The target was a DUF4178 domain-containing protein.

Target sequence: MKLKRVIYELYEIDLVSLHDQSEWHEIDREIFLEFDNGEKMYFSWCNEPVQFSIGSKNHRFNENQPDHIVDASGWDIWKDLIGDNIQFTYKETHQILEVKGQSKSVYLSSQEKGSWYADVLHISDTLPVFNC

Starting minibinder sequence: LTELEKFIEAVKKVPGLTDNLRRQALQIADDRRDEILAGLAQGETLKQVLKRRAIEVKNAPGRDPKEVFQVKLMPRVYNLVKKHAKKEAAANQ

Predicted complex (target, then binder):
Amino acid sequence: MKLKRVIYELYEIDLVSLHDQSEWHEIDREIFLEFDNGEKMYFSWCNEPVQFSIGSKNHRFNENQPDHIVDASGWDIWKDLIGDNIQFTYKETHQILEVKGQSKSVYLSSQEKGSWYADVLHISDTLPVFNC
Amino acid sequence: LTELEKFIEAVKKVPGLTDNLRRQALQIADDRRDEILAGLAQGETLKQVLKRRAIEVKNAPGRDPKEVFQVKLMPRVYNLVKKHAKKEAAANQ
């Protein structure tokens, strides 16, 4: 199955970090990837199995309506994965999730204790560094 | 101008904040003025003061939702302000 869309489901505060579509993003809520067979995979931060883990589900983490929905499929961080078969690989005991396409990876992470990224979903095309 | 005063002036003008978030960021900066100025006087940067506060709130038992919101908002506003200043500098070449 091939990646069709990347959708961000956001709180108002999440818009601040997404204003200029930087090479990395930081949101509190969640995203989903939609595939060409209609399946969706949802991702957000969580504390299972360990603190600063990335959770994945076939349904929304937050059952409430998001404040904003953004189609990020055309953004630089995601556009080169559209149409690819995607492999998901957890790294660092579920603290990093690699979203791997044919030519590029996108990394999902939560911040470790002592960083800006506590209780957030951090999205980057470079492997995250937890020691800053 | 102190780093805090420069930040406050930038927050008043920076694109990318809703009116609600701008008002809250300015209120937080005012409410924490003495704490921030004390940190700057001890040689911390504004970024360091905001980061230290976020760590304190994250580690405190019984997280207060208002404190959690503040420590999520202010670093994001700081980053927005820094990115915008960099963009303006590039445009003025």

All structures and effects on binding here are a prediction model's presumably reasonable guesses, and none was measured.

Round 1 tried G16K/K51V. The binder's G16, in a loop, only grazed the target's V16 and H19, while K51 in helix 3 lay against the target's W116. Predicted binding became far weaker, so the starting design remained the running best. The variant could not be placed reliably on the target, leaving no contacts to interpret. Losing either a flexible glycine or the long side chain beside W116 may have mattered.

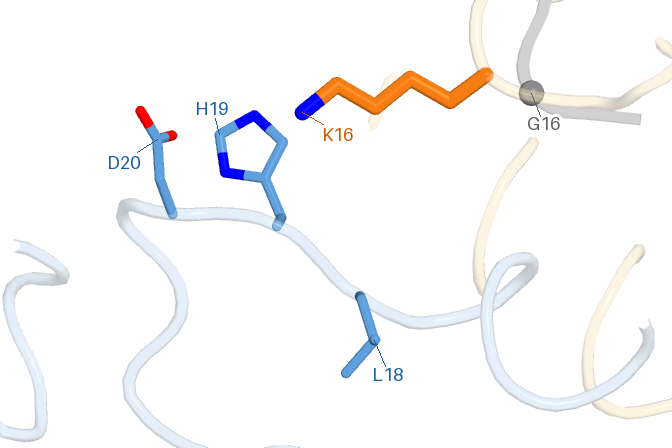
G16K is shown near target L18, H19 and D20, with the old side chain gray, the new one orange and target residues blue. Only one of the repeated predictions is pictured each time, with dashes for its possible hydrogen bonds; some don't hold up in repeat predictions, and the text doesn't count them.

Round 2 paired N59Y/R76K. N59 in helix 3 had no stable partner, whereas R76 in helix 4 formed salt bridges with target D14 and D28 and touched V16. The pair weakened predicted binding and was dropped. Y59 reached target W45, and K76 contacted target I13, S17, Y117 and D28, but no longer bridged to D14. The binder also shifted, losing its R63 salt bridge to target D119. Lysine may have been unable to span the acids as arginine's broad tip did, though Y59 could also have caused the shift.

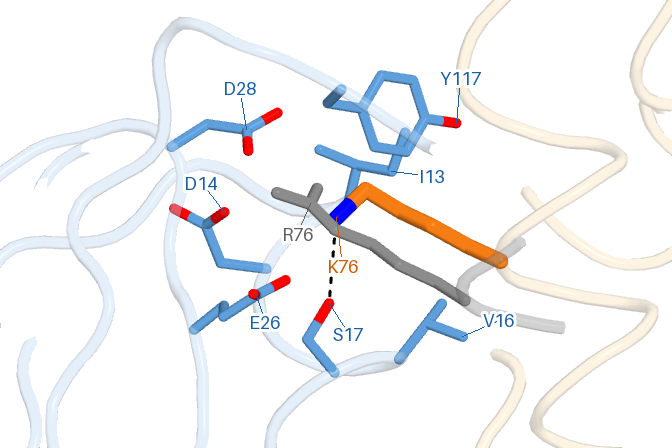
R76K is shown among target I13, D14, S17, D28 and Y117.

In round 3, L21F/K58F replaced a helix 2 leucine resting on target E12 and a helix 3 lysine that only skimmed the target. Predicted binding was stronger, and this variant became the running best. F21 covered target E12, I13 and V16, and F58 met target Y117. The binder's R76 gained hydrogen bonds, although its T18 and N20 lost theirs to target E12. Added nonpolar packing probably helped, but neither phenylalanine could be credited alone.

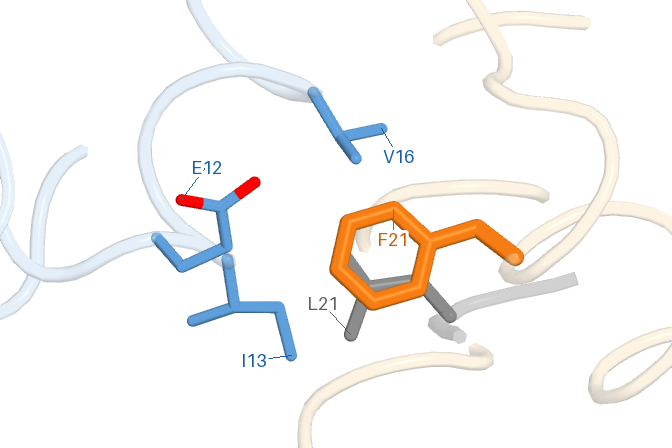
L21F is shown beside target E12, I13 and V16.

Round 4 made the single change F58N, replacing the ring that lay on target Y117. Binding was predicted to be much weaker, and F58 stayed. No dependable bound arrangement emerged, but the result suggested that a small polar amide could not stand in for the ring.

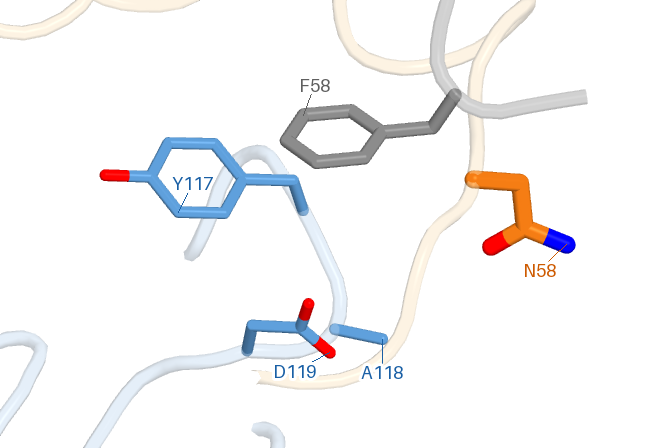
F58N is overlaid on the earlier design's pose, beside target Y117, A118 and D119.

Round 5 tested P75H in helix 4, where the proline touched target W116. This strengthened predicted binding and was carried forward. H75 packed against both W116 and Y117 of the target and hydrogen-bonded to its E26. Elsewhere, the binder's A54 met target W116, while F58 and R63 engaged target D119. Histidine plausibly suited the site by offering a ring to the aromatic residues and a polar group to the acid. Removing proline may also have steadied the helix.

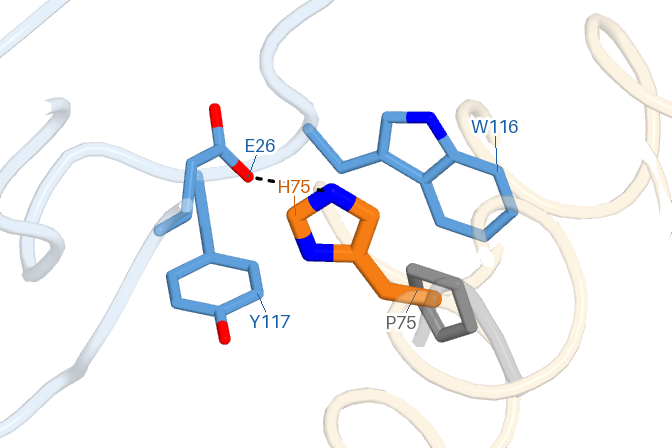
P75H is shown with target E26, W116 and Y117.

Round 6 combined F21M/L80F. F21 had covered target E12, I13 and V16, and L80 in helix 4 touched target V16 and H19. Weaker predicted binding left the running best in place. Both new side chains kept the same partners, but hydrogen bonds from H75 to target E26 and from R76 to target S17 disappeared as those to target E12 returned. The altered shapes may have seated helix 4 less well.

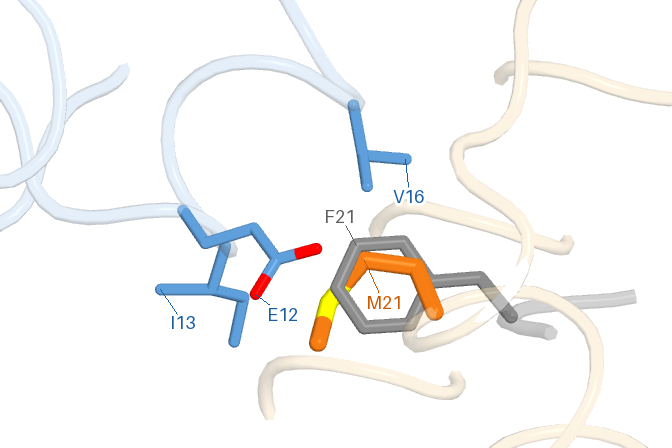
F21M is shown against target E12, I13 and V16.

Round 7 introduced A54V/R63H/K87N. A54 in helix 3 touched target W116, while R63 in a loop and K87 in helix 4 formed salt bridges with target D119 and D20, respectively. The set was discarded because predicted binding was far weaker. V54 merely brushed target Y117, H63 had no lasting contact, and N87 made only a hydrogen bond to target D20. Helix 4 also lost contacts with target Y117. Removing the charge pairs, crowding the aromatic patch, or both could have been responsible.

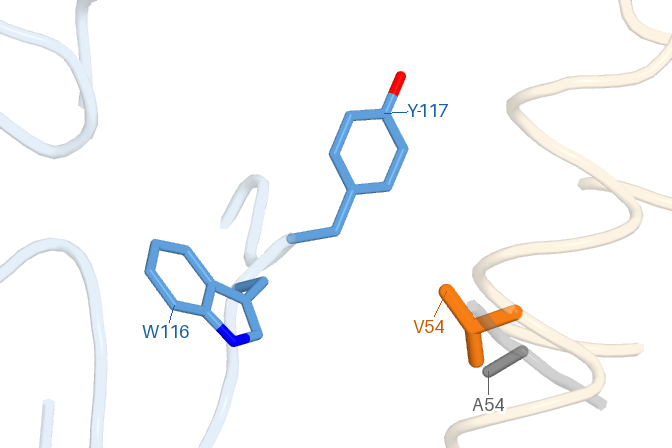
A54V is shown next to target W116 and Y117.

Round 8 tried N79K, at a helix 4 position resting on target W24. Predicted binding came out much weaker, and the running best kept N79. The lysine formed a salt bridge with target E26, but the W24 contact went, as did the binder's H75 hydrogen bond to E26. The new charge pair apparently displaced existing interactions, although that hardly explained so large a drop.

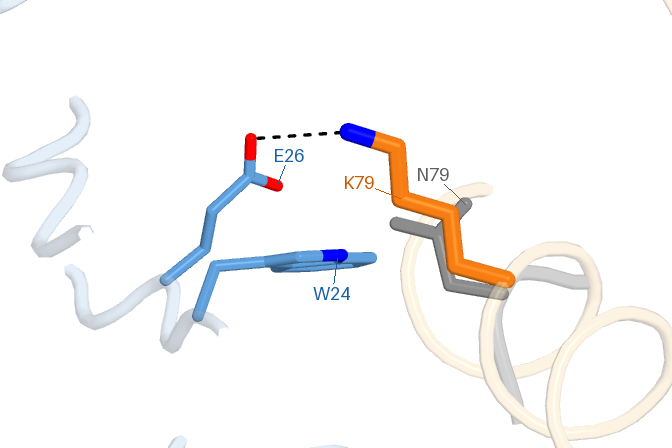
N79K is shown with target W24 and E26.

Round 9 applied F58G/N79Y/K87H. F58 had lain against target Y117 and D119, N79 touched target W24, and K87 paired with target D20. The variant was predicted to bind far more weakly and was set aside. Y79 still touched W24, but G58 and H87 made no consistent target contact. Losing the ring at binder position 58 was a likely contributor, given round 4.

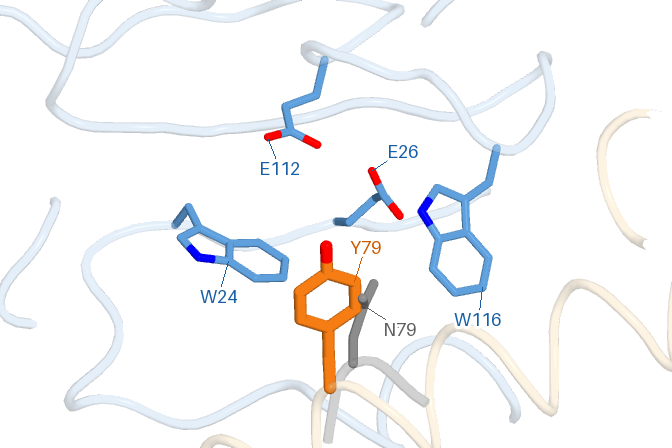
N79Y is shown among target W24, E26, E112 and W116.

In round 10 came F58Y/H75D. F58 contacted target Y117 and D119, while H75 sat against target W116 and Y117 and hydrogen-bonded to E26. Predicted binding weakened, so neither change was kept. Both new residues still reached Y117, but D75 put a negative charge near target E26, and the binder's K47, L50 and A54 all left target W116. Repulsion was a plausible cause, though the tyrosine's effect was not isolated.

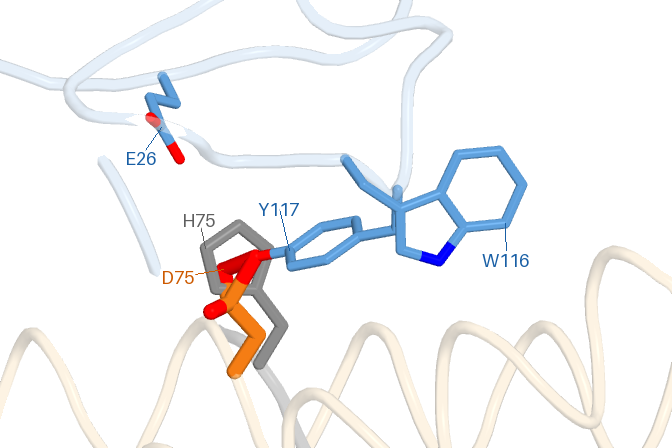
H75D is shown near target E26, W116 and Y117.

Round 11 tested L73F, at a helix 4 leucine packed against target I13. The result was far weaker predicted binding, and leucine stayed. F73 still touched I13, but the binder's K47 and Y78 lost contact with target W116. The larger, stiffer side chain may have disturbed the fit across the interface.

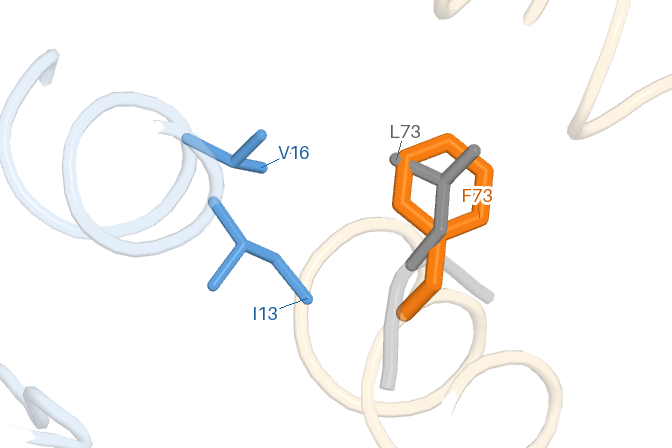
L73F is shown beside target I13 and V16.

Round 12 combined F21L/E56A/N79K. F21 covered target E12, I13 and V16, E56 in helix 3 had no regular target partner, and N79 touched target W24. Together the changes gave stronger predicted binding and a new running best. K79 now kept the W24 contact while forming salt bridges with target E26 and E112. L21 touched target E12 and I13, the binder's T18 and N20 regained hydrogen bonds to E12, and A56 stayed out of contact. Since N79K alone had fared poorly, its effect seemed to depend on context. The smaller residue at 21 may have let the binder settle differently, or removing E56 may have suited an acidic target.

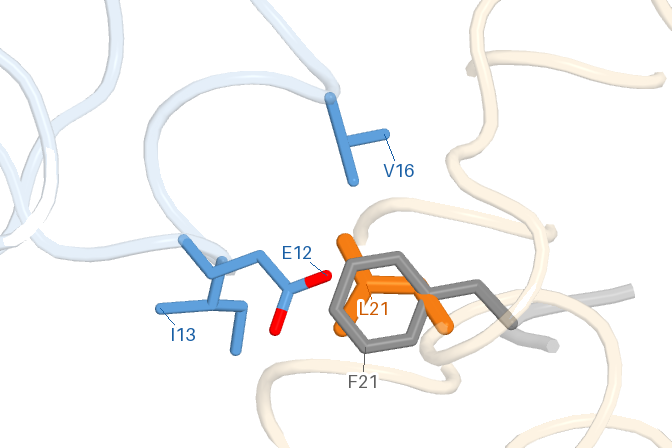
F21L is shown with target E12, I13 and V16.

Round 13 made R76N/K79V. R76 had bridged to target D14, E26 and D28 while packing against I13, V16 and W24, and K79 paired with target E26 and E112. Predicted binding was much weaker, and both changes were rejected. N76 hydrogen-bonded to target S17 and the I13 backbone, and V79 touched target W24. These neutral contacts probably could not replace the salt bridges.

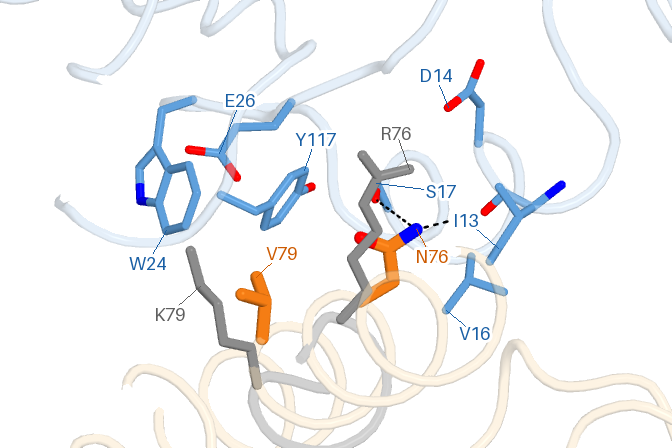
R76N/K79V is shown among target I13, D14, S17, W24 and E26.

Round 14 turned to L17Y, in a binder loop where leucine leaned on target V16. With predicted binding far weaker, the running best stood. Y17 still touched V16, but the binder's N20 lost packing with target E12, and R76 with target W24 and E26. The bulkier ring perhaps pushed the surfaces out of register.

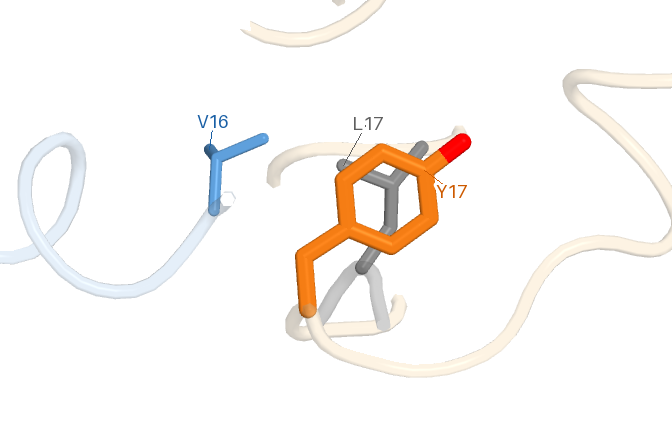
L17Y is shown next to target V16.

Round 15 tried R76Y/K79V, replacing the residues that together paired with target D14, E26, D28 and E112. This variant had much weaker predicted binding and was not kept. Y76 packed widely, including on target I13 and V16, and hydrogen-bonded to target D28 and Y117, while V79 found no stable partner. As in round 13, neutral side chains seemed a poor match for the acidic cluster.

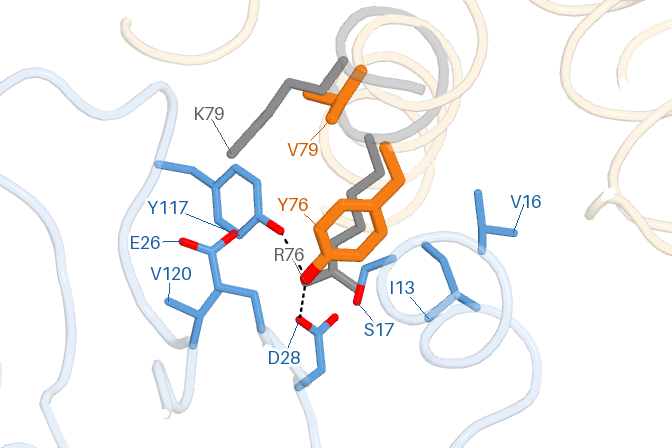
R76Y/K79V is shown among target I13, V16, E26, D28 and Y117.

Round 16 tested R32Q/F58K. R32 in helix 2 had no persistent target contact, and F58 rested on target Y117 and A118. Predicted binding was weaker, so the running best was unchanged. Q32 remained out of contact, K58 kept only Y117, and K79 lost its salt bridge to target E112. This fitted a preference for phenylalanine at 58, although R32Q may have contributed.

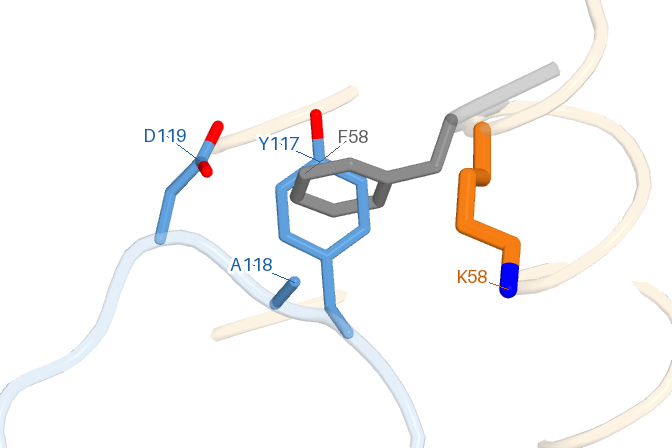
F58K is shown beside target Y117, A118 and D119.

The overall best was the design from round 12, which differed from the start by E56A/K58F/P75H/N79K, with position 21 back at leucine. Its predicted binding was far stronger than the starting design's, and its interface was modelled with confidence.

Final sequence: LTELEKFIEAVKKVPGLTDNLRRQALQIADDRRDEILAGLAQGETLKQVLKRRAIAVFNAPGRDPKEVFQVKLMHRVYKLVKKHAKKEAAANQ

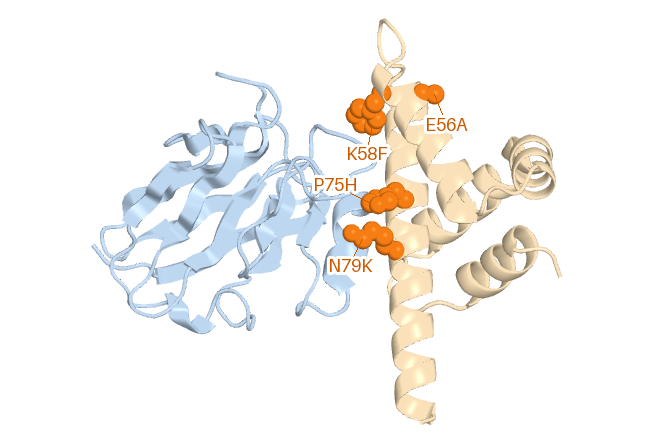
The final complex is shown with the target pale blue, the binder pale orange and side chains that differ from the start as orange spheres.

Against this target, the predictions favored positive side chains facing the acids: binder R76 at target D14, E26 and D28, K72 at target D28, and R63 at target D119. Binder K79 joined them at target E26 and E112, but was favored only alongside F21L/E56A. The target's W116 and Y117 were best met by rings, with binder F58 and H75 each supported by a single change, and with binder K47, L50, K51 and A54 around W116. The target helix carrying I13 and V16 suited leucines at binder positions 17, 21, 73 and 80.

The predictions argued against aromatic replacements at binder positions 17 and 73 and against small residues at 58. Less certainly, since the changes came in groups, they also disfavored an acid at 75 and neutral residues at both 76 and 79.